Scientist: The target is prephenate dehydrogenase, or possibly one domain of it, and the binder is a nanobody.

Target sequence: MQAIIEKLNENLKVVYRQALDADKKLDELQQQGHGKFASLFTKDAGFGFEAKRFKPYVLDVAADVDALSKSEQLDEEQLKKTVFKLQQLLQLLATFK

Starting nanobody: QVQLVEYGGGSVQAGGYLRLSCVASGSTSSIRAMGWYRQAPGKERELVASIAGSPIIEYADSVKGRFTISRDNAKNTVYLQMNSLKPEDTAVYYCAARGPGEPSFGYWGQGTQVTVSS

This is the structural model for those sequences.
């Protein structure tokens, strides 16, 4: 349990820094008048909302990891959803640059 | 649907300390981040500190090393420990929270006055 949470938190630290950088670039592009942005993920990515920046998605995964850490029993379904959401973020951020 | 109430404001001499707390109630499961903002007379409201999950904490440069944000997950409470207070820290301090997908903080408390005298 703790080892899984520690690993997720380590990934979150990295993803958060990448998301801040990506959001800064998106802000710069918007200020330059390069059009409007679509939402970064469709609803099938598992987030339950749509946003045009990365930070809201990273915060959502952080809340999921926090909820997992509070449980005495590992909720395997919630863990799978959380990992899937994190993987989606990592994949999109990797192609963003 | 989220209500935020600040506690712990007051007056203190420079070099002193205060601890603010903010208790969230209502639809607290929707909260994704909480934080503290402050507004001094004649200035715009500015971020002081925010927390979202264990690994995600931000501080304004002006308070790094002096202020510490923390939270008590069991009580839906966020704290701001303010050490080495300076007169320029004098402001109304607001608790804030943001929900899923929100681009900014959308829930705000009424504010608590912090006054630091020289």
């Amino acid at each position: 349990m703790q080892a899984i949470i520690e690993k997720l938190n380590e990934n979150l630290k990295v993803v958060y820094r990448q998301a801040l950088d990506a959001d800064k670039k998106l802000d710069e592009l918007q200020q330059q008048g390069h059009g409007k942005f679509a939402s970064l993920f469709t609803k099938d990515a598992g987030f339950g909302f749509e946003a045009k920046r990365f930070k809201p998605y990273v915060l959502d995964v952080a809340a999921d990891v926090d909820a997992l850490s509070k449980s005495e029993q590992l909720d395997e379904e919630q863990l799978k959803k959380t990992v899937f959401k994190l993987q989606q973020l990592l994949q999109l951020l990797a192609t963003f640059k | 649907q989220v209500q935020l109430v600040e506690y712990g404001g007051g007056s203190v001499q420079a070099g002193g300390y205060l601890r603010l707390s903010c208790v969230a109630s209502g639809s607290t499961s929707s909260i994704r981040a909480m934080g503290w903002y402050r507004q001094a007379p004649g200035k715009e409201r500015e971020l002081v500190a925010s927390i979202a999950g264990s690994p995600i904490i931000e501080y304004a440069d002006s308070v790094k090393g002096r202020f510490t944000i923390s939270r008590d997950n069991a009580k839906n409470t966020v704290y701001l420990q303010m050490n080495s207070l300076k007169p320029e820290d004098t402001a109304v301090y607001y608790c804030a929270a943001r929900g899923p997908g929100e681009p900014s903080f959308g829930y705000w408390g009424q504010g608590t006055q912090v006054t630091v005298s020289s």

What does the site look like?

Colleague: It is a largely helical surface with an adjoining loop, mixing hydrophobic and charged side chains. Nanobody numbering here is sequential. Every structure and binding effect is computed, not measured.

Scientist: Is any binding penalty predicted from R32H/A52I/E58I/P100M, spread across the three CDRs?

Colleague: Yes, a penalty. Neither this variant nor the starting nanobody docks reliably, so contacts cannot explain it.

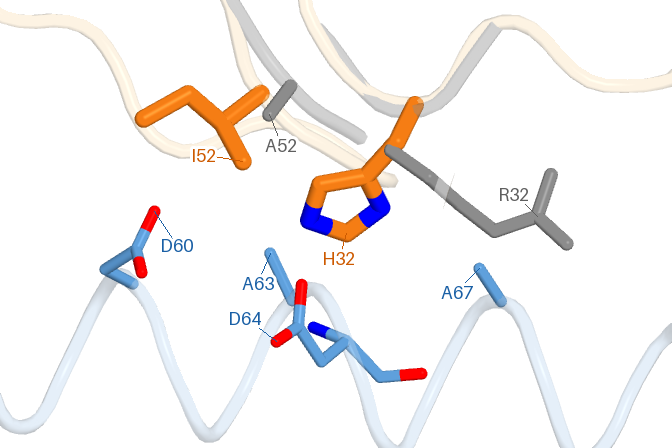
R32H and A52I near target Asp60, Ala63, Asp64 and Ala67, with old side chains overlaid in gray, new ones orange and target residues blue. Here and below, any dashes link polar atoms that lie close in one sampled model; the discussion ignores those that don't recur across predictions.

Scientist: Is modelled binding diminished by I56G in CDR2?

Colleague: Yes, diminished. Glycine removes a hydrophobic side chain, but the placement stays too uncertain to say why that matters.

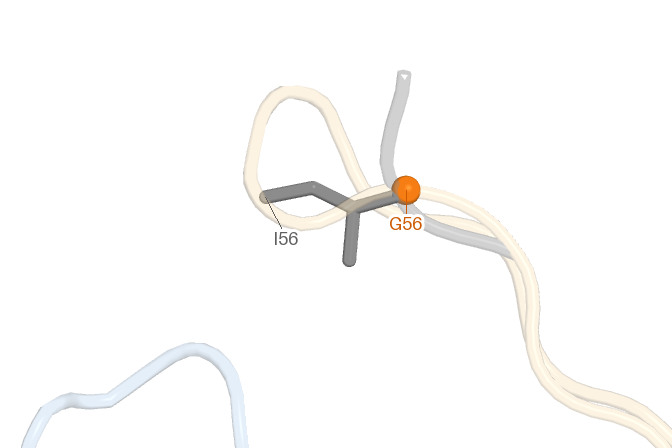
I56G, with no target residue close enough to draw.

Scientist: What does P55D/I56S/R98F/G101Y, in CDR2 and CDR3, do to the predicted strength of the complex?

Colleague: It weakens it. There is still no dependable binding mode, and no single substitution can be blamed.

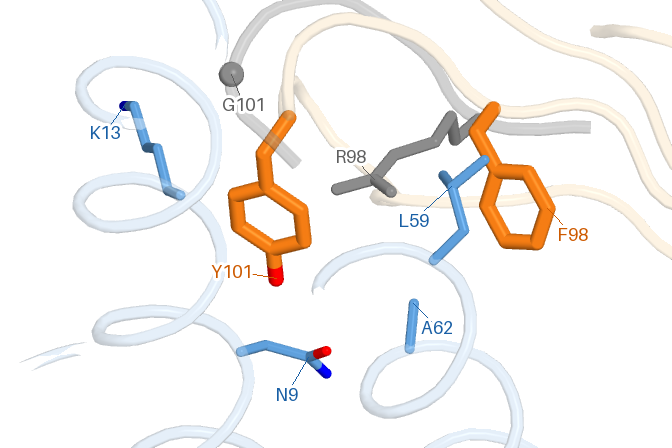
R98F and G101Y near target Asn9, Lys13, Leu59 and Ala62.

Scientist: Is G101S in CDR3 expected to enhance or reduce affinity?

Colleague: It is expected to reduce it. Serine restricts the backbone more than glycine, though without a settled interface the cause is unclear. The starting sequence remains the working design.

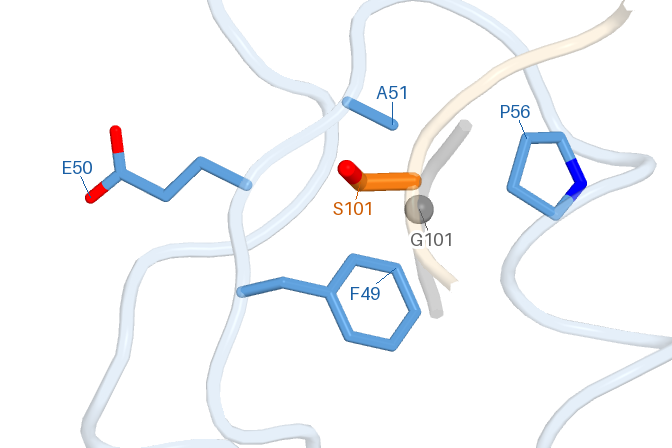
G101S near target Phe49, Glu50, Ala51 and Pro56.

Scientist: What impact does I56L have on binding strength?

Colleague: Predicted strength increases, and a well-defined complex emerges. The binder's Leu56 rests against the target's Leu12, Tyr16 and Ala62. Leucine matches isoleucine in size but branches farther from the backbone, which probably suits this hydrophobic patch. I56L enters the working design.

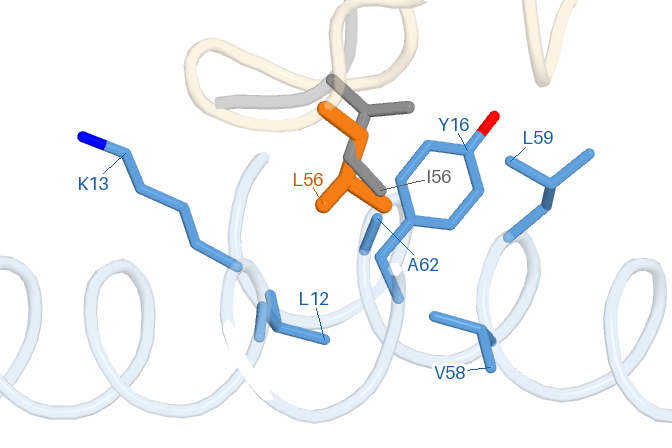
I56L among target Leu12, Tyr16, Leu59 and Ala62.

Scientist: Would P103D in CDR3 likely compromise the binder's hold?

Colleague: Unlikely; the predicted hold stays about the same. The binder's Pro103 has no consistent contact, and aspartate only grazes the target's Arg53 and Pro56. Binder Glu58 also meets target Leu20, and binder Asn73 meets target Lys70, without evident benefit. Proline stays.

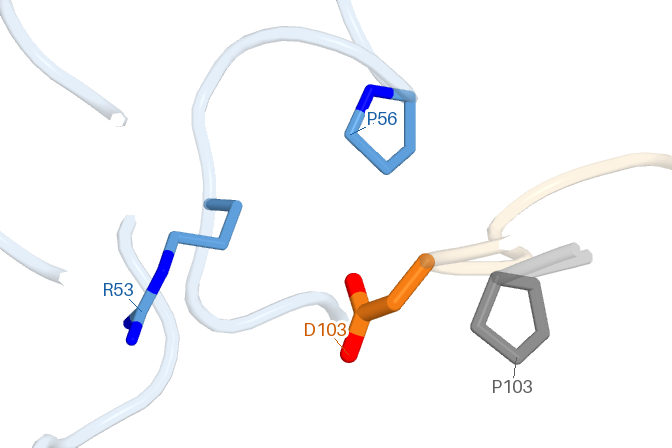
P103D beside target Arg53 and Pro56.

Scientist: Any predicted penalty from L56Y?

Colleague: Yes, a large one. Leucine's packing against target Leu12, Tyr16 and Ala62 gives way to an uncertain placement of the whole nanobody. Tyrosine's ring and hydroxyl may be too much for that space, so leucine stays.

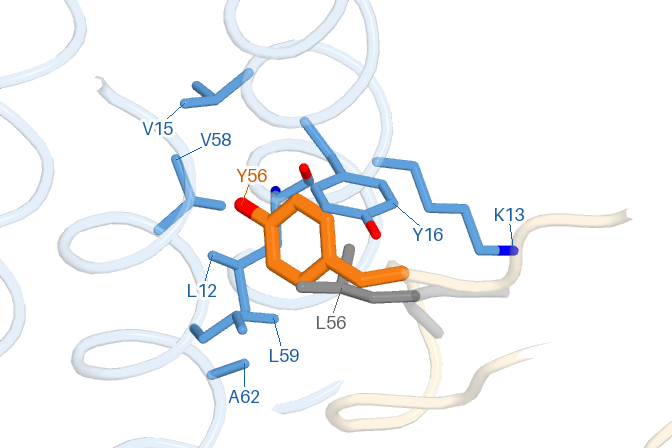
L56Y overlaid near target Leu12, Lys13, Tyr16 and Ala62.

Scientist: Is computed binding diminished in the P55V variant, next door in CDR2?

Colleague: No, it is greatly enhanced. Proline and valine both lie against the target's Asn9 and Lys13, so the contacts alone don't explain it. Valine may fit more snugly, or free the backbone to seat the binder's Leu56. P55V joins the working design.

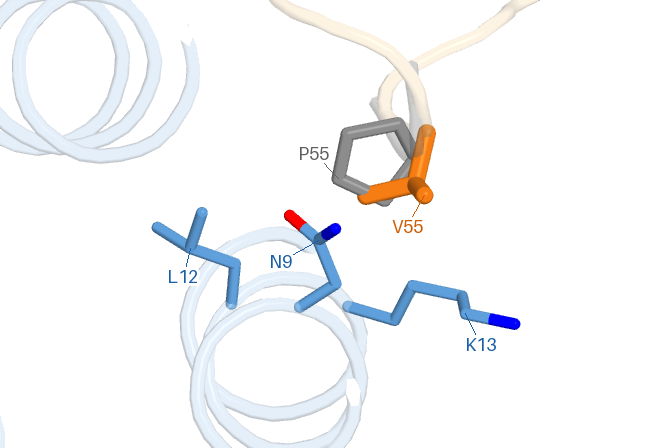
P55V beside target Asn9, Leu12 and Lys13.

Scientist: What does G101Q do to the modelled complex?

Colleague: It weakens it sharply, and is dropped. The binder's Gly101 skims the target's Phe49, Ala51 and Pro56. Glutamine leans on Phe49, but binder Pro100 loses its own contact with that ring. Since serine also fares poorly, this position may need glycine's small size or flexibility.

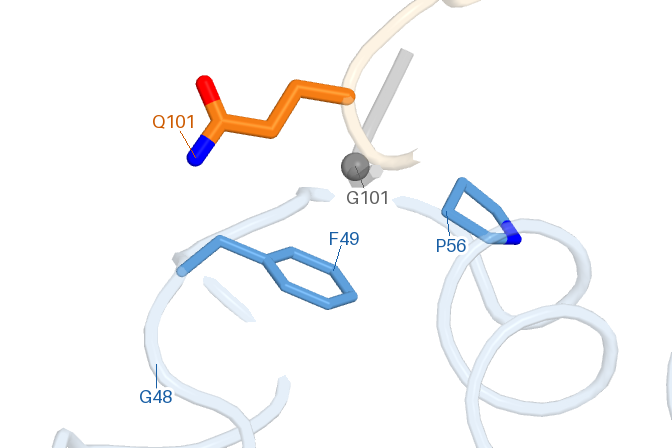
G101Q near target Gly48, Phe49 and Pro56.

Scientist: Is R98I/G99A/P100K/P103D, all in CDR3, expected to enhance or reduce affinity?

Colleague: It is expected to enhance it, and all four are carried forward. Isoleucine keeps binder Arg98's contact with target Leu59 while removing a positive charge near target Lys55, plausibly easing repulsion. Lys100 replaces proline against target Phe49, Asp103 settles on target Pro56, and Ala99, like glycine, makes no lasting contact. Elsewhere, binder Ala33 reaches target Leu59, while binder Ser54 loses a hydrogen bond to target Asn9. This step cannot divide the credit.

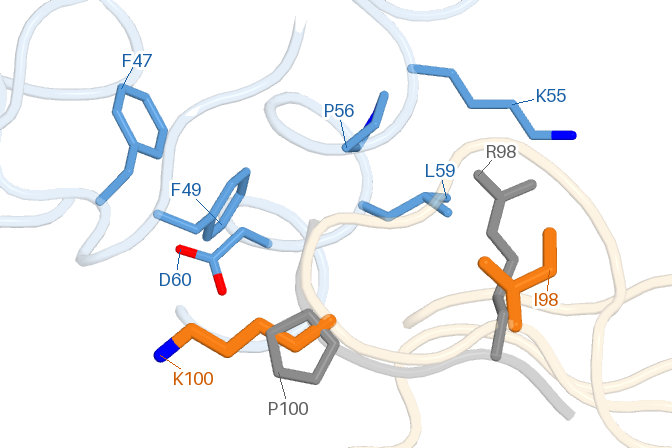
R98I and P100K near target Phe49, Lys55, Pro56 and Leu59.

Scientist: What is the impact of M34T in CDR1?

Colleague: Predicted binding strength is essentially unaffected. Neither side chain engages the target consistently, and a new hydrogen bond from binder Ser54 to target Asp66 brings no clear gain. Methionine stays.

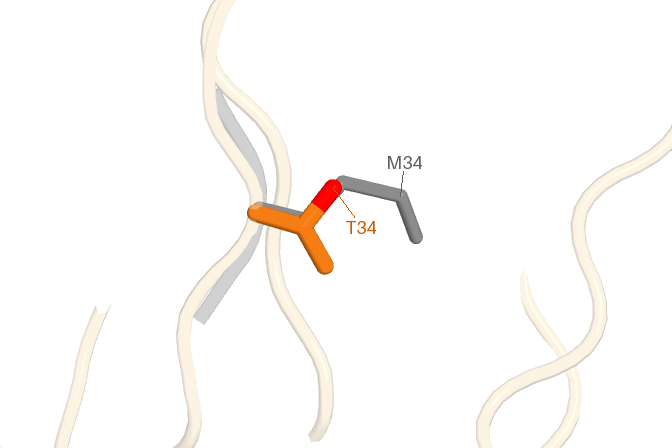
M34T, with no target residue close enough to draw.

Scientist: Would R32K/G53L/L56K/I98M, involving every CDR, likely compromise the hold?

Colleague: Yes, severely in the prediction, and it is discarded. In the working design, Arg32 forms a salt bridge with target Asp60 and lies on Leu59 and Ala63. Binder Gly53 sits close to target Ala62 and Asp66, Leu56 fills its patch, and Ile98 covers target Leu59. The variant has no reliable placement. Charge in the hydrophobic patch and bulk at 53 are plausible causes, but neither is isolated.

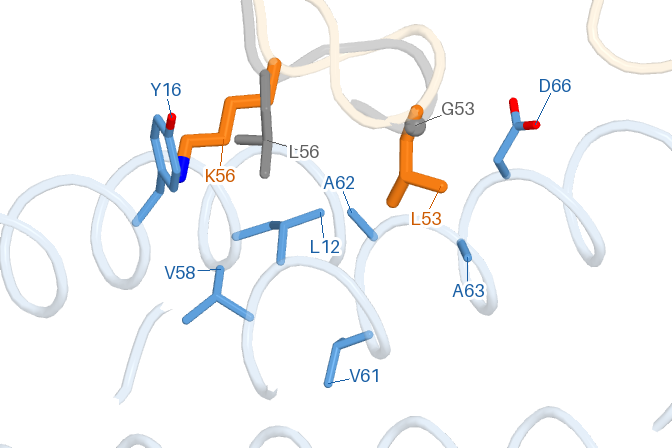
L56K and G53L overlaid near target Leu12, Tyr16, Ala62 and Asp66.

Scientist: Any predicted penalty from G53K alone, in CDR2?

Colleague: Yes, a heavy one, so glycine stays. Where glycine only brushes the target, lysine presses on its Ala62, Ala63 and Asp66. Binder Glu58 also switches its salt bridge from target Arg17 to Lys55. That suggests the added bulk shifts the nanobody: more contact need not mean a better fit.

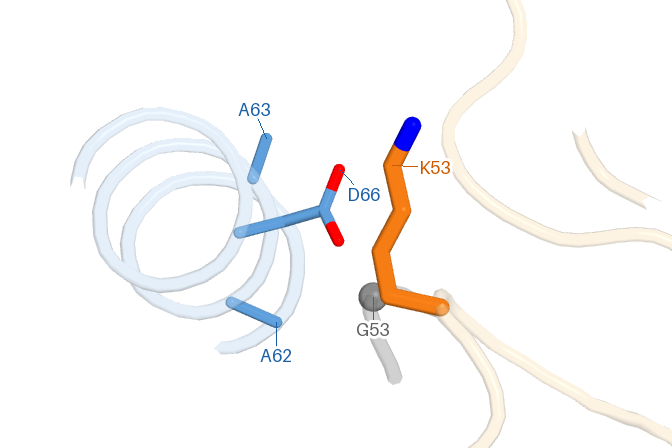
G53K beside target Ala62, Ala63 and Asp66.

Scientist: Is modelled binding diminished by A33V/A52M/L56W/K100Y, across the three CDRs?

Colleague: Yes, greatly, so none is kept. Binder Ala33 touches target Leu59, Ala52 grazes target Leu59 and Ala62, Leu56 occupies its patch, and Lys100 lies on target Phe49. With all four enlarged, no dependable complex remains. Crowding seems likely, though the culprit is uncertain.

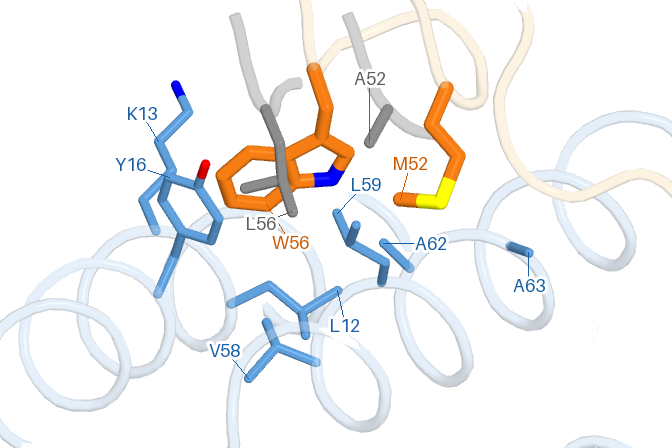
L56W and A52M near target Leu12, Tyr16, Leu59 and Ala62.

Scientist: What does E58L in CDR2 do to the predicted strength of the complex?

Colleague: Nothing notable. Glutamate lies against the target's Tyr16 and pairs with its Arg17; leucine keeps only the Tyr16 contact. The salt bridge may be dispensable, or offset by better hydrophobic packing. The working design keeps glutamate.

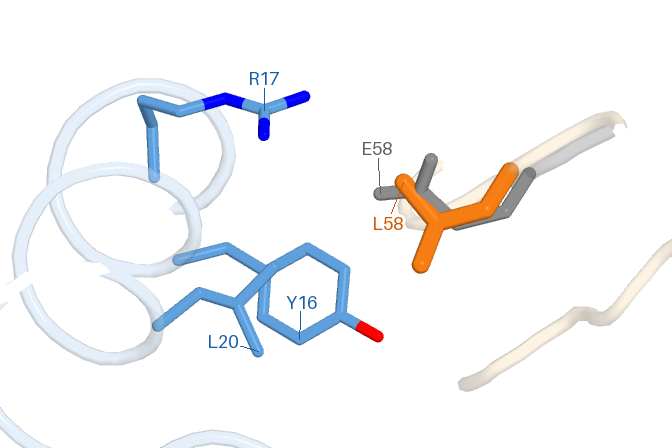
E58L beside target Tyr16, Arg17 and Leu20.

Scientist: Is K100P, restoring the original CDR3 residue, expected to enhance or reduce affinity?

Colleague: It is expected to reduce it, so lysine stays. Lysine rests on target Phe49, whereas proline now has no steady contact. Binder Asp103 gains target Lys55, but Ala33 loses target Leu59 and Leu56 loses target Ala62. Proline did reach Phe49 earlier, so lysine's advantage may depend on the remodelled loop.

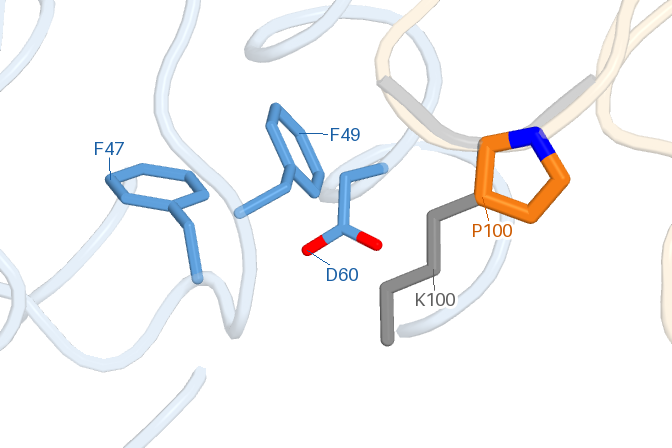
K100P near target Phe47, Phe49 and Asp60.

Scientist: What impact does L56F have?

Colleague: Predicted binding strength decreases. Phenylalanine keeps leucine's contacts with target Leu12, Lys13, Tyr16 and Ala62 and adds Val58, while binder Asp103 gains packing and a backbone hydrogen bond with target Lys55. However, binder Ala33 loses target Leu59, and Glu58 loses target Tyr16 and Arg17. The ring seems to fit only at its neighbors' expense, so leucine stays.

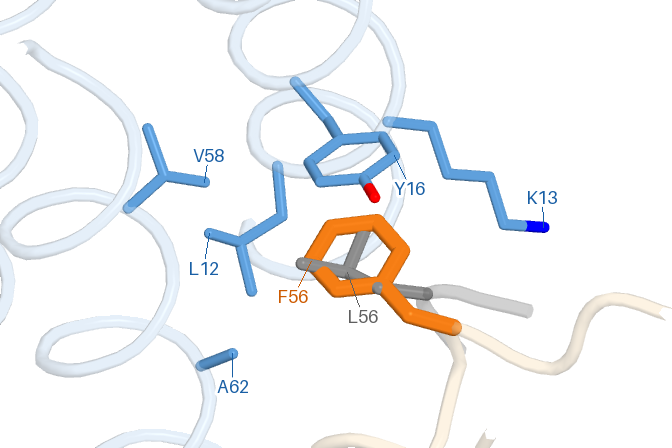
L56F among target Leu12, Lys13, Tyr16, Val58 and Ala62.

Scientist: Which design is best overall?

Colleague: The one carrying P55V/I56L/R98I/G99A/P100K/P103D. It is predicted to bind far better than the start, with a confidently modelled interface.

Final nanobody: QVQLVEYGGGSVQAGGYLRLSCVASGSTSSIRAMGWYRQAPGKERELVASIAGSVLIEYADSVKGRFTISRDNAKNTVYLQMNSLKPEDTAVYYCAAIAKGEDSFGYWGQGTQVTVSS

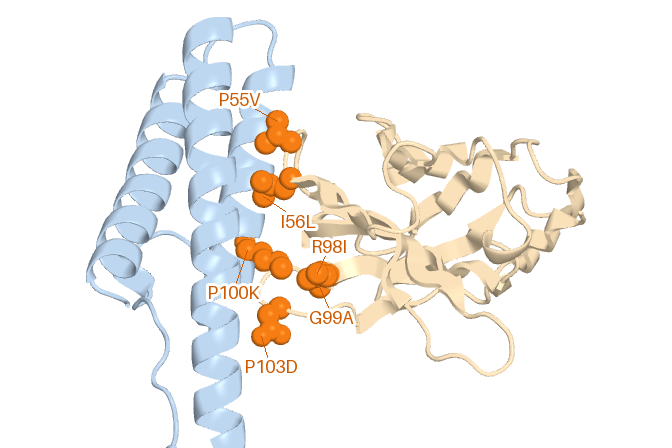
The final complex, with the target pale blue, the binder pale orange and substituted side chains as orange spheres.

Scientist: So what does this target want from a binder?

Colleague: The predictions favor an aliphatic anchor in CDR2: Leu56 against target Leu12, Lys13, Tyr16 and Ala62, with Val55 against Asn9 and Lys13. In CDR3 they favor, as a group, uncharged Ile98 on target Leu59, the long chain of Lys100 on Phe49, and Asp103 on Pro56. Binder position 58 accepts glutamate or leucine against target Tyr16.

Binder Arg32 and framework Arg71 form salt bridges with target Asp60 and Asp66, and binder Ala33 and Asn73 touch target Leu59 and Lys70, though none is tested alone. The predictions argue for keeping glycine at binder positions 53 and 101, and for avoiding aromatic rings at 56 and proline at 55 or, in the final loop, at 100.